The target is a peptidase M1 alanyl aminopeptidase C-terminal domain-containing protein from Pentapetalae, and the sequence used here may represent just one domain of it.

Target sequence: MSNIPGNVENVRNLLSHPAFDLRNPNKVYSLIGGFCGSPVNFHAKDGSGYKFVGEIVMQLDQINPQVASRMVSAFSRWRRCDETRQNLAKAQLEKILSANGLSENVFEIASKSLAA

The site lies near the beginning of this chain, across helices and their adjoining loops. It combines hydrophobic side chains with polar ones and a stretch rich in glycine. The binder is a helical minibinder of 66 residues.

Starting design: LRRHVRRLRARLDAMSDAEVVDTIASAHGLAGEYDQGLNPDIDASDRREIADLESAGYAVLKRPAQ

In silico complex, binder last:
Amino acid sequence: MSNIPGNVENVRNLLSHPAFDLRNPNKVYSLIGGFCGSPVNFHAKDGSGYKFVGEIVMQLDQINPQVASRMVSAFSRWRRCDETRQNLAKAQLEKILSANGLSENVFEIASKSLAA
Amino acid sequence: LRRHVRRLRARLDAMSDAEVVDTIASAHGLAGEYDQGLNPDIDASDRREIADLESAGYAVLKRPAQ
């Protein structure tokens, strides 16, 4: 992705850092919201940004579904992307909707994103 | 905002891991607000300072245990 250092890799390492509190919604919003607001990283052509956020949504859904549903809204405008990115983002929404034990919060936002 | 960001950057070496992690997460949020045009109080100079804070924070976290 980037030559030095990969922004996705830095964010992934921060989320998994023992000192990062996934139960603190404001810090989760700040970190992941910042990532989703970066077109270079979130909209990377290979789909790695969409895949990463999709993984985080499913992880957060087991901790705090309201936080997870806010994060899944990053995919809500997927139809405004080019064809390649549309397919990649749609795949993540479909993967999220297929998750066992999916919360009603995430289901509502993800299903609306696909229907719109 | 630049004064607050510069103060945080100057303190990074004295912060605990938890404080550094929180500082980086907050910096990501502010950068995203600027990049999306969602916070008019952040200007381009602020954005540059926020990026420097992010980079410095990650560098502190990557240092070996002492």

At the start, the binder's second helix supplies most of the interface. Binder V21 nestles among target L14, H17, A19 and F20, with binder D17 against target H17 and binder I24 against target L14. Binder D22, A25 and S26 gather around target K27, while binder H28, G29 and Q36 meet target L31, S30 and G37, respectively. From the third helix, binder Y58 and K62 reach target N10, and binder L61 rests on target H17.

Every structure and every verdict on binding here comes from computation rather than measurement. Each variant is made from, and compared with, the best design so far, called the parent sequence. Edits always refer to binder positions.

## Variant 1: A25V

A25V against the parent sequence: the advantage in predicted binding goes to the variant. Alanine at this second-helix position touches only target K27, whereas valine keeps that contact and also reaches target F20. Nearby, binder D22 goes from simple contact with target K27 to a salt bridge, and binder S26 loses its hydrogen bond to the same lysine.

Valine's extra methyl groups plausibly fill space beside the aromatic ring, although the rearranged polar contacts may contribute too. A25V is carried forward.

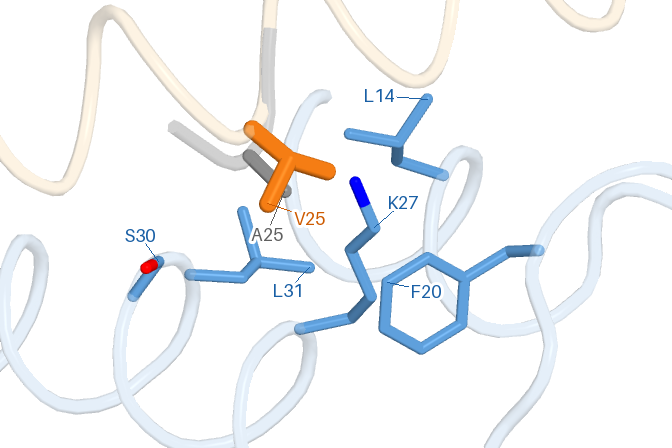
A25V beside target L14, F20, K27, S30 and L31, with the old side chain in gray, the new one in orange and target residues in blue. Here and below, any dashes link polar atoms that lie close in one sampled model; the text follows the consensus of the predictions, so the two can differ.

## Variant 2: G29S

Versus the parent sequence, the G29S variant is predicted to be the weaker binder. Binder G29, in the second helix, makes a backbone-to-backbone hydrogen bond with target S30. Serine still touches that residue, but the bond is gone.

New contacts appear: binder V25 meets target S30, and binder H28 touches target G34 and hydrogen-bonds to the backbone of target L31. They do not make up the difference. Having no side chain probably lets glycine bring the backbones close together, and G29 stays.

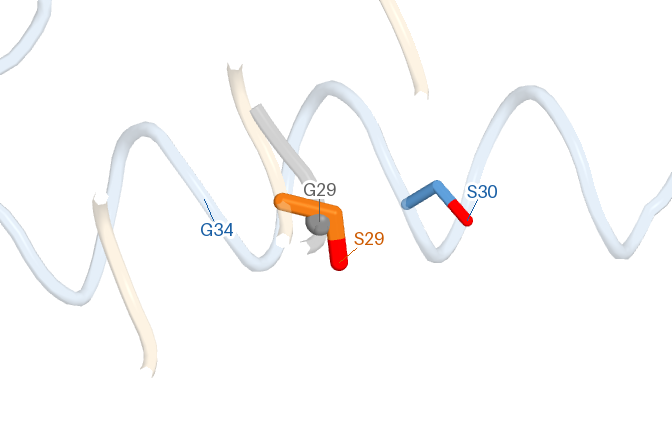
G29S shown with target S30 and G34.

## Variant 3: K62H

K62H is expected to impair binding. The lysine, on the binder's third helix, forms a hydrogen bond with target N10. The histidine variant cannot be placed reliably on the target, so its contacts are unknown.

Histidine is shorter, less flexible and usually uncharged, so the cost could lie in reach, shape or charge, and cannot be pinned on the hydrogen bond. The parent sequence keeps K62.

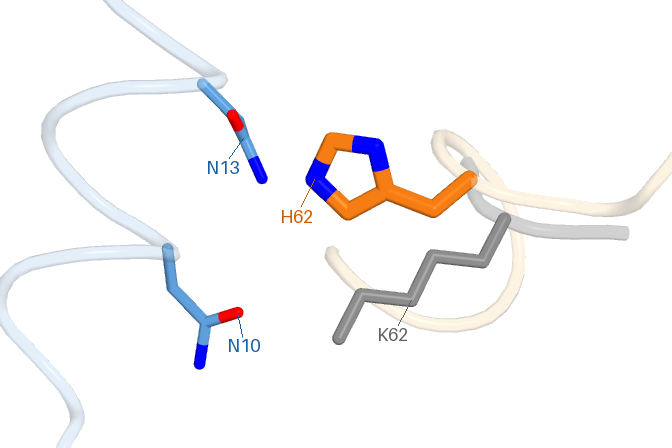
K62H shown with target N10 and N13.

## Variant 4: V21Y

Under V21Y, modelled binding to the target is severely impaired. Binder V21 sits in a cluster formed by target L14, H17, A19 and F20, where a compact hydrophobic side chain can touch neighbors on several sides.

With tyrosine, no trustworthy arrangement of the complex emerges. A likely explanation is that its long, rigid side chain overfills the space and keeps the second helix from settling. The edit is dropped.

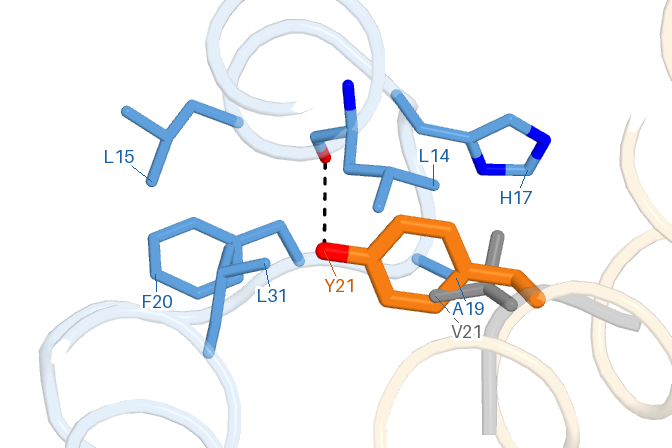
V21Y among target L14, L15, H17, A19, F20 and L31.

## Variant 5: H28T and E54I

Should H28T and E54I be made together, recognition of the target is predicted to improve. In the second helix, histidine at position 28 lies against target L31, and threonine touches both L31 and target G34. In the third helix, glutamate at position 54 contacts target S2, while isoleucine meets target P5 instead.

A small branched residue seems suited to the surface beside a glycine, and a hydrocarbon side chain is a natural partner for a proline ring. Because the edits arrive together, neither can be given the credit alone. Both enter the parent sequence.

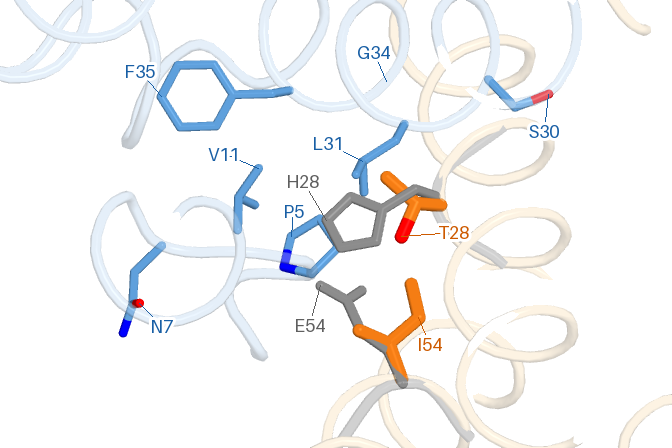
H28T and E54I with target P5, N7, V11, S30, L31, G34 and F35.

## Variant 6: A18V and V25M

A18V with V25M against the parent sequence: a large advantage in predicted binding goes to the parent. Both positions lie in the second helix, where binder A18 only grazes target A19 and binder V25 now contacts target F20, K27 and L31. The variant's placement is too uncertain to assign new contacts.

Methionine may be too long for a space that accommodates alanine and valine. Alternatively, valine at position 18 may crowd the target or weaken the helix. The two effects cannot be separated, and neither edit is kept.

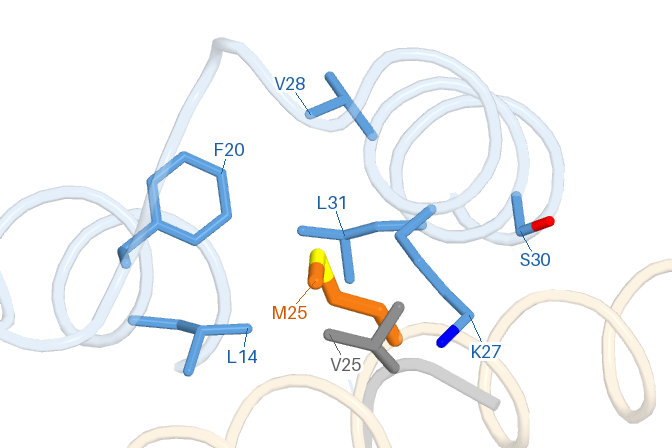
V25M with target L14, F20, K27, V28, S30 and L31.

## Variant 7: R48A

Compared with the parent sequence, the R48A variant is predicted to bind about equally well. Neither arginine nor alanine at this third-helix position holds a lasting contact with the target.

That a long, charged side chain can be removed with so little effect suggests it lies outside the working interface. The parent sequence retains R48.

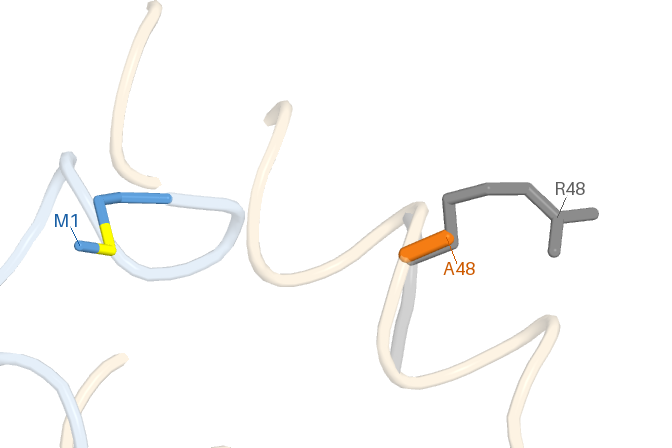
R48A shown with target M1.

## Variant 8: Y58K

Y58K is expected to impair binding greatly. Binder Y58 extends from the third helix to lie against target N10 and L14, and the lysine variant yields no dependable bound structure.

Lysine has length, but it replaces a broad, flat ring with a flexible chain and a charge. That is probably a poor way to cover a surface that includes a leucine. Y58 stays.

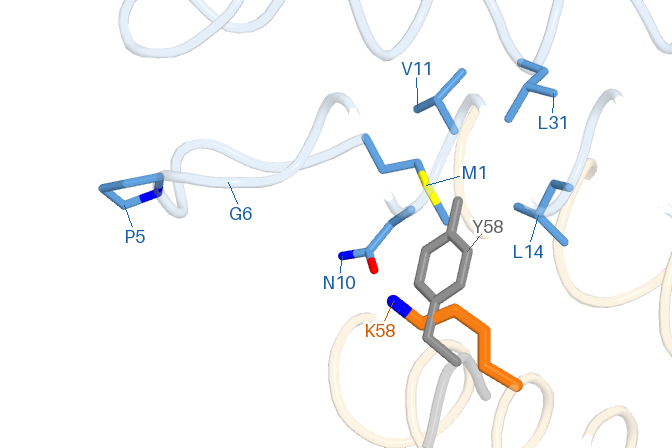
Y58K with target residues including P5, G6, N10, V11, L14 and L31.

## Variant 9: G32W

With G32W, computed binding to the target is impaired. Binder G32, in the second helix, just brushes target G34. Tryptophan spreads over target G33 and G34 and forms a hydrogen bond to the backbone of G33.

Those local gains come with losses on either side: binder T28 parts from target L31 and G34, and binder Q36 parts from target G37. The bulky ring appears to prop this stretch of helix away from the target, so an edit can add contacts of its own and still cost more elsewhere. It is not carried forward.

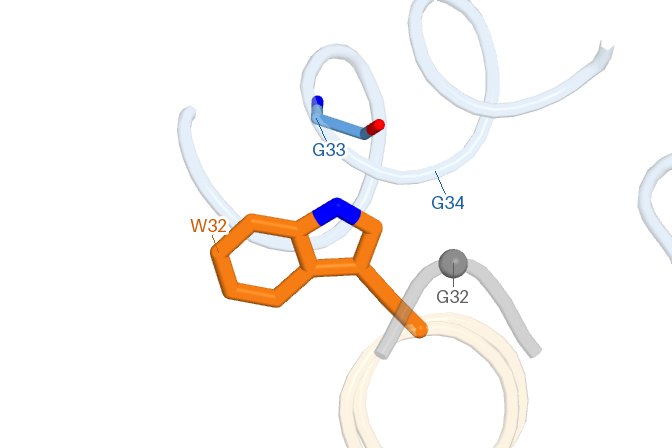
G32W shown with target G33 and G34.

## Variant 10: Y58F

If Y58F is made, recognition of the target is predicted to deteriorate. Phenylalanine touches target N10 and L14 just as tyrosine does, but binder I54 loses its contact with target P5.

Only the hydroxyl group has been removed, and no hydrogen bond is seen for it in the parent sequence. It may help position the third helix, though the contacts do not establish this. Tyrosine is retained.

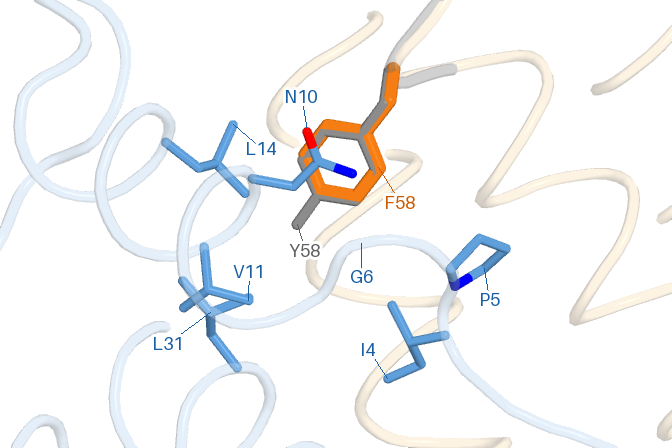
Y58F with target I4, P5, G6, N10, V11, L14 and L31.

## Variant 11: D17F and A18L

D17F with A18L against the parent sequence: predicted binding favors the parent by a wide margin. In the second helix, binder D17 rests on target H17, and binder A18 has only a glancing contact with target A19. With both enlarged, the binder finds no convincing position on the target.

These residues lie about a helical turn from binder V21, so added bulk could keep that valine from seating. Either edit or both may be responsible, and both are discarded.

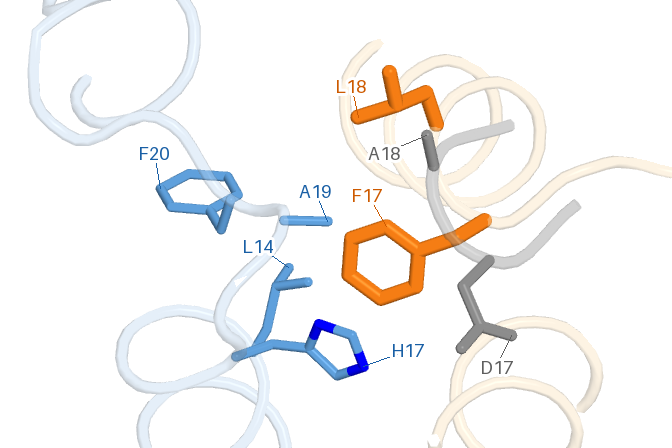
D17F and A18L with target L14, H17, A19 and F20.

## Variant 12: D17S

Next to the parent sequence, the D17S variant is expected to be about as good a binder. Aspartate lies against target H17, while the shorter serine scarcely reaches it.

Neither the negative charge nor close contact with the histidine therefore seems essential at binder position 17. This shows tolerance for a smaller polar residue and leaves open whether a large one would fit. D17 remains.

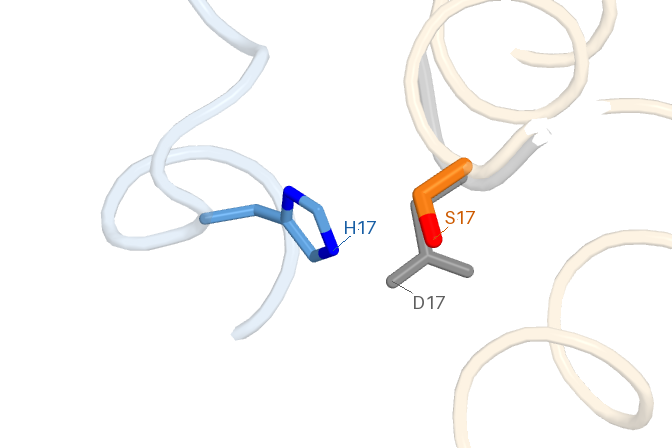
D17S shown with target H17.

## Variant 13: I54V

I54V is predicted to make little difference to binding. Isoleucine and valine both sit against target P5, so shortening the binder side chain by one carbon preserves the contact.

Either branched hydrophobic residue appears adequate here. The tie does not reveal how much the proline contact is worth, since both versions have it. The parent sequence keeps I54.

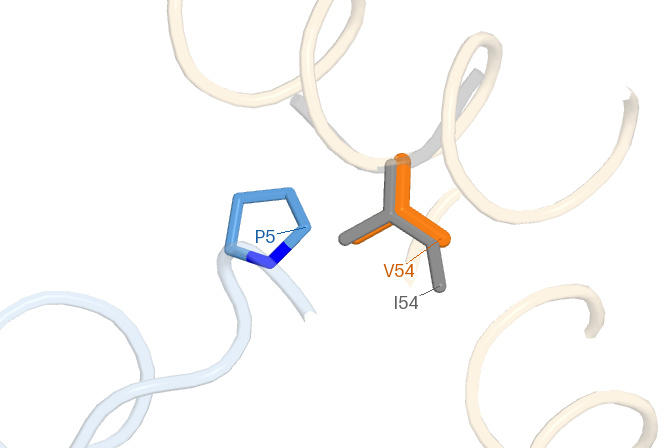
I54V shown with target P5.

## Variant 14: Y58V

Modelled binding under Y58V is sharply reduced. Tyrosine covers target N10 and L14, whereas the valine variant has no bound arrangement certain enough to inspect.

Valine is hydrophobic, but it is short and less favorable in a helix. With lysine also very costly and phenylalanine less so, the likely need at binder position 58 is the reach and flat face of an aromatic ring. The edit is set aside.

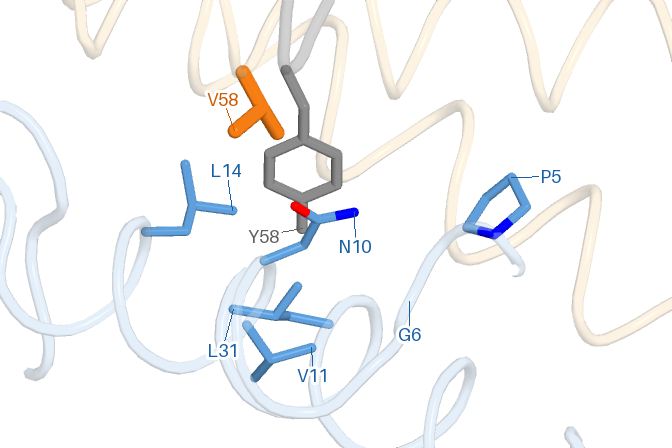
Y58V with target P5, G6, N10, V11, L14 and L31.

## Variant 15: P64R

Should P64R be made, recognition of the target is expected to improve greatly. Position 64 lies in the third helix near the binder's C-terminus, and neither proline nor arginine makes a persistent target contact there. The hydrogen bond between binder K62 and target N10 actually disappears, so the contacts do not explain the gain.

Proline lacks the backbone NH that helical hydrogen bonding needs, and replacing it may steady the end of the helix. The added positive charge could also matter. Both ideas are conjecture, but P64R joins the parent sequence.

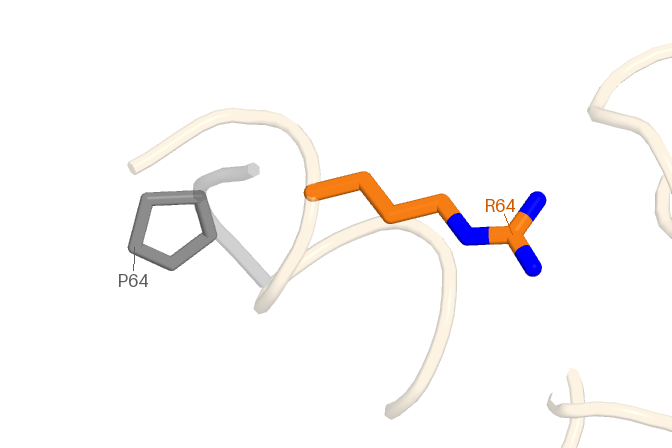
P64R with the old binder laid onto the new pose, and no target residue close enough to be drawn.

## Variant 16: T28N

T28N against the parent sequence: the parent holds a large advantage in computed binding. Threonine touches target L31 and G34, while asparagine keeps only the contact with L31.

The side chains are similar in size, but asparagine has a polar amide and lacks threonine's branch and methyl group. Histidine at this position also missed target G34 in the starting design, which suggests that threonine's shape fits this shallow surface particularly well. T28 is retained.

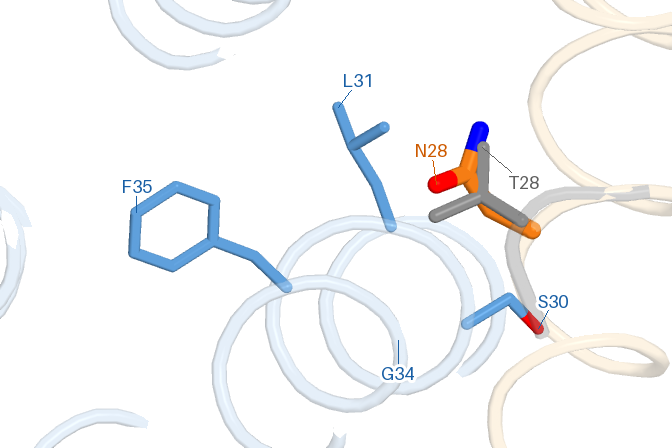
T28N with target S30, L31, G34 and F35.

## Variant 17: Y58F

Versus the parent sequence, which now includes P64R, the Y58F variant is predicted to be the weaker binder. Phenylalanine again preserves the contacts with target N10 and L14, and this time nothing is lost elsewhere.

The preference for tyrosine thus holds in both backgrounds, and the earlier loss of contact between binder I54 and target P5 cannot be its whole explanation. The hydroxyl's role remains unresolved, and Y58 stays.

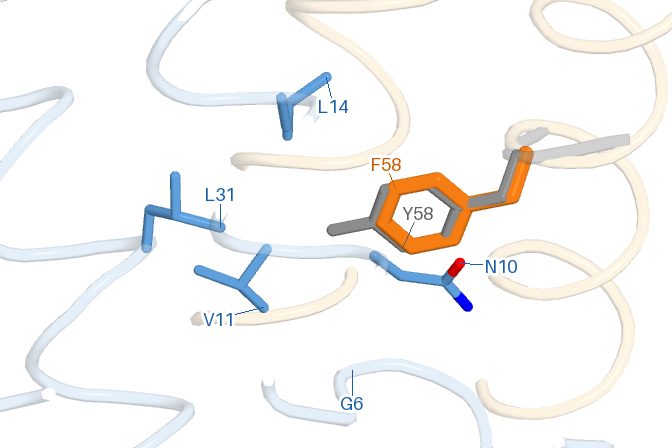
Y58F with target G6, N10, V11, L14 and L31.

## The resulting design

The best design overall carries A25V, H28T, E54I and P64R. Its predicted binding is far better than that of the starting design, and its interface is modelled with confidence.

Final design: LRRHVRRLRARLDAMSDAEVVDTIVSATGLAGEYDQGLNPDIDASDRREIADLISAGYAVLKRRAQ

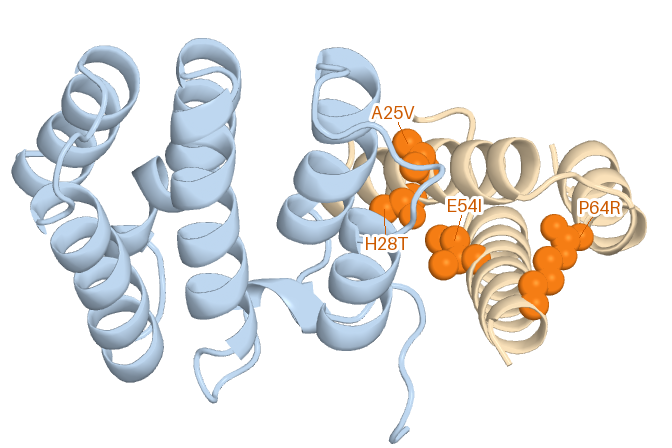
The whole final complex, with the target in pale blue, the binder in pale orange and the side chains that differ from the start as orange spheres.

## What this target wants

The predictions favor compact side chains along the binder's second helix. Valine suits position 21, among target L14, H17, A19 and F20, and position 25, against target F20, K27 and L31. Threonine suits position 28, beside target L31 and G34, and glycine is preferred at positions 29 and 32, where the chains run close. Binder I24 on target L14 and the salt bridge from binder D22 to target K27 accompany this core, though neither is tested directly.

On the third helix, the predictions favor tyrosine at position 58 over target N10 and L14, lysine over histidine at 62, and arginine over proline at 64. Isoleucine and valine serve about equally at position 54, against target P5. Elsewhere, the binder tolerates serine at 17 and alanine at 48.

The edits to avoid, by the same predictions, are a large ring at binder position 21 or 32, serine at 29, asparagine at 28, and loss of the tyrosine at 58, especially to a nonaromatic residue. Enlarging position 18 together with 17 or 25 is also strongly disfavored.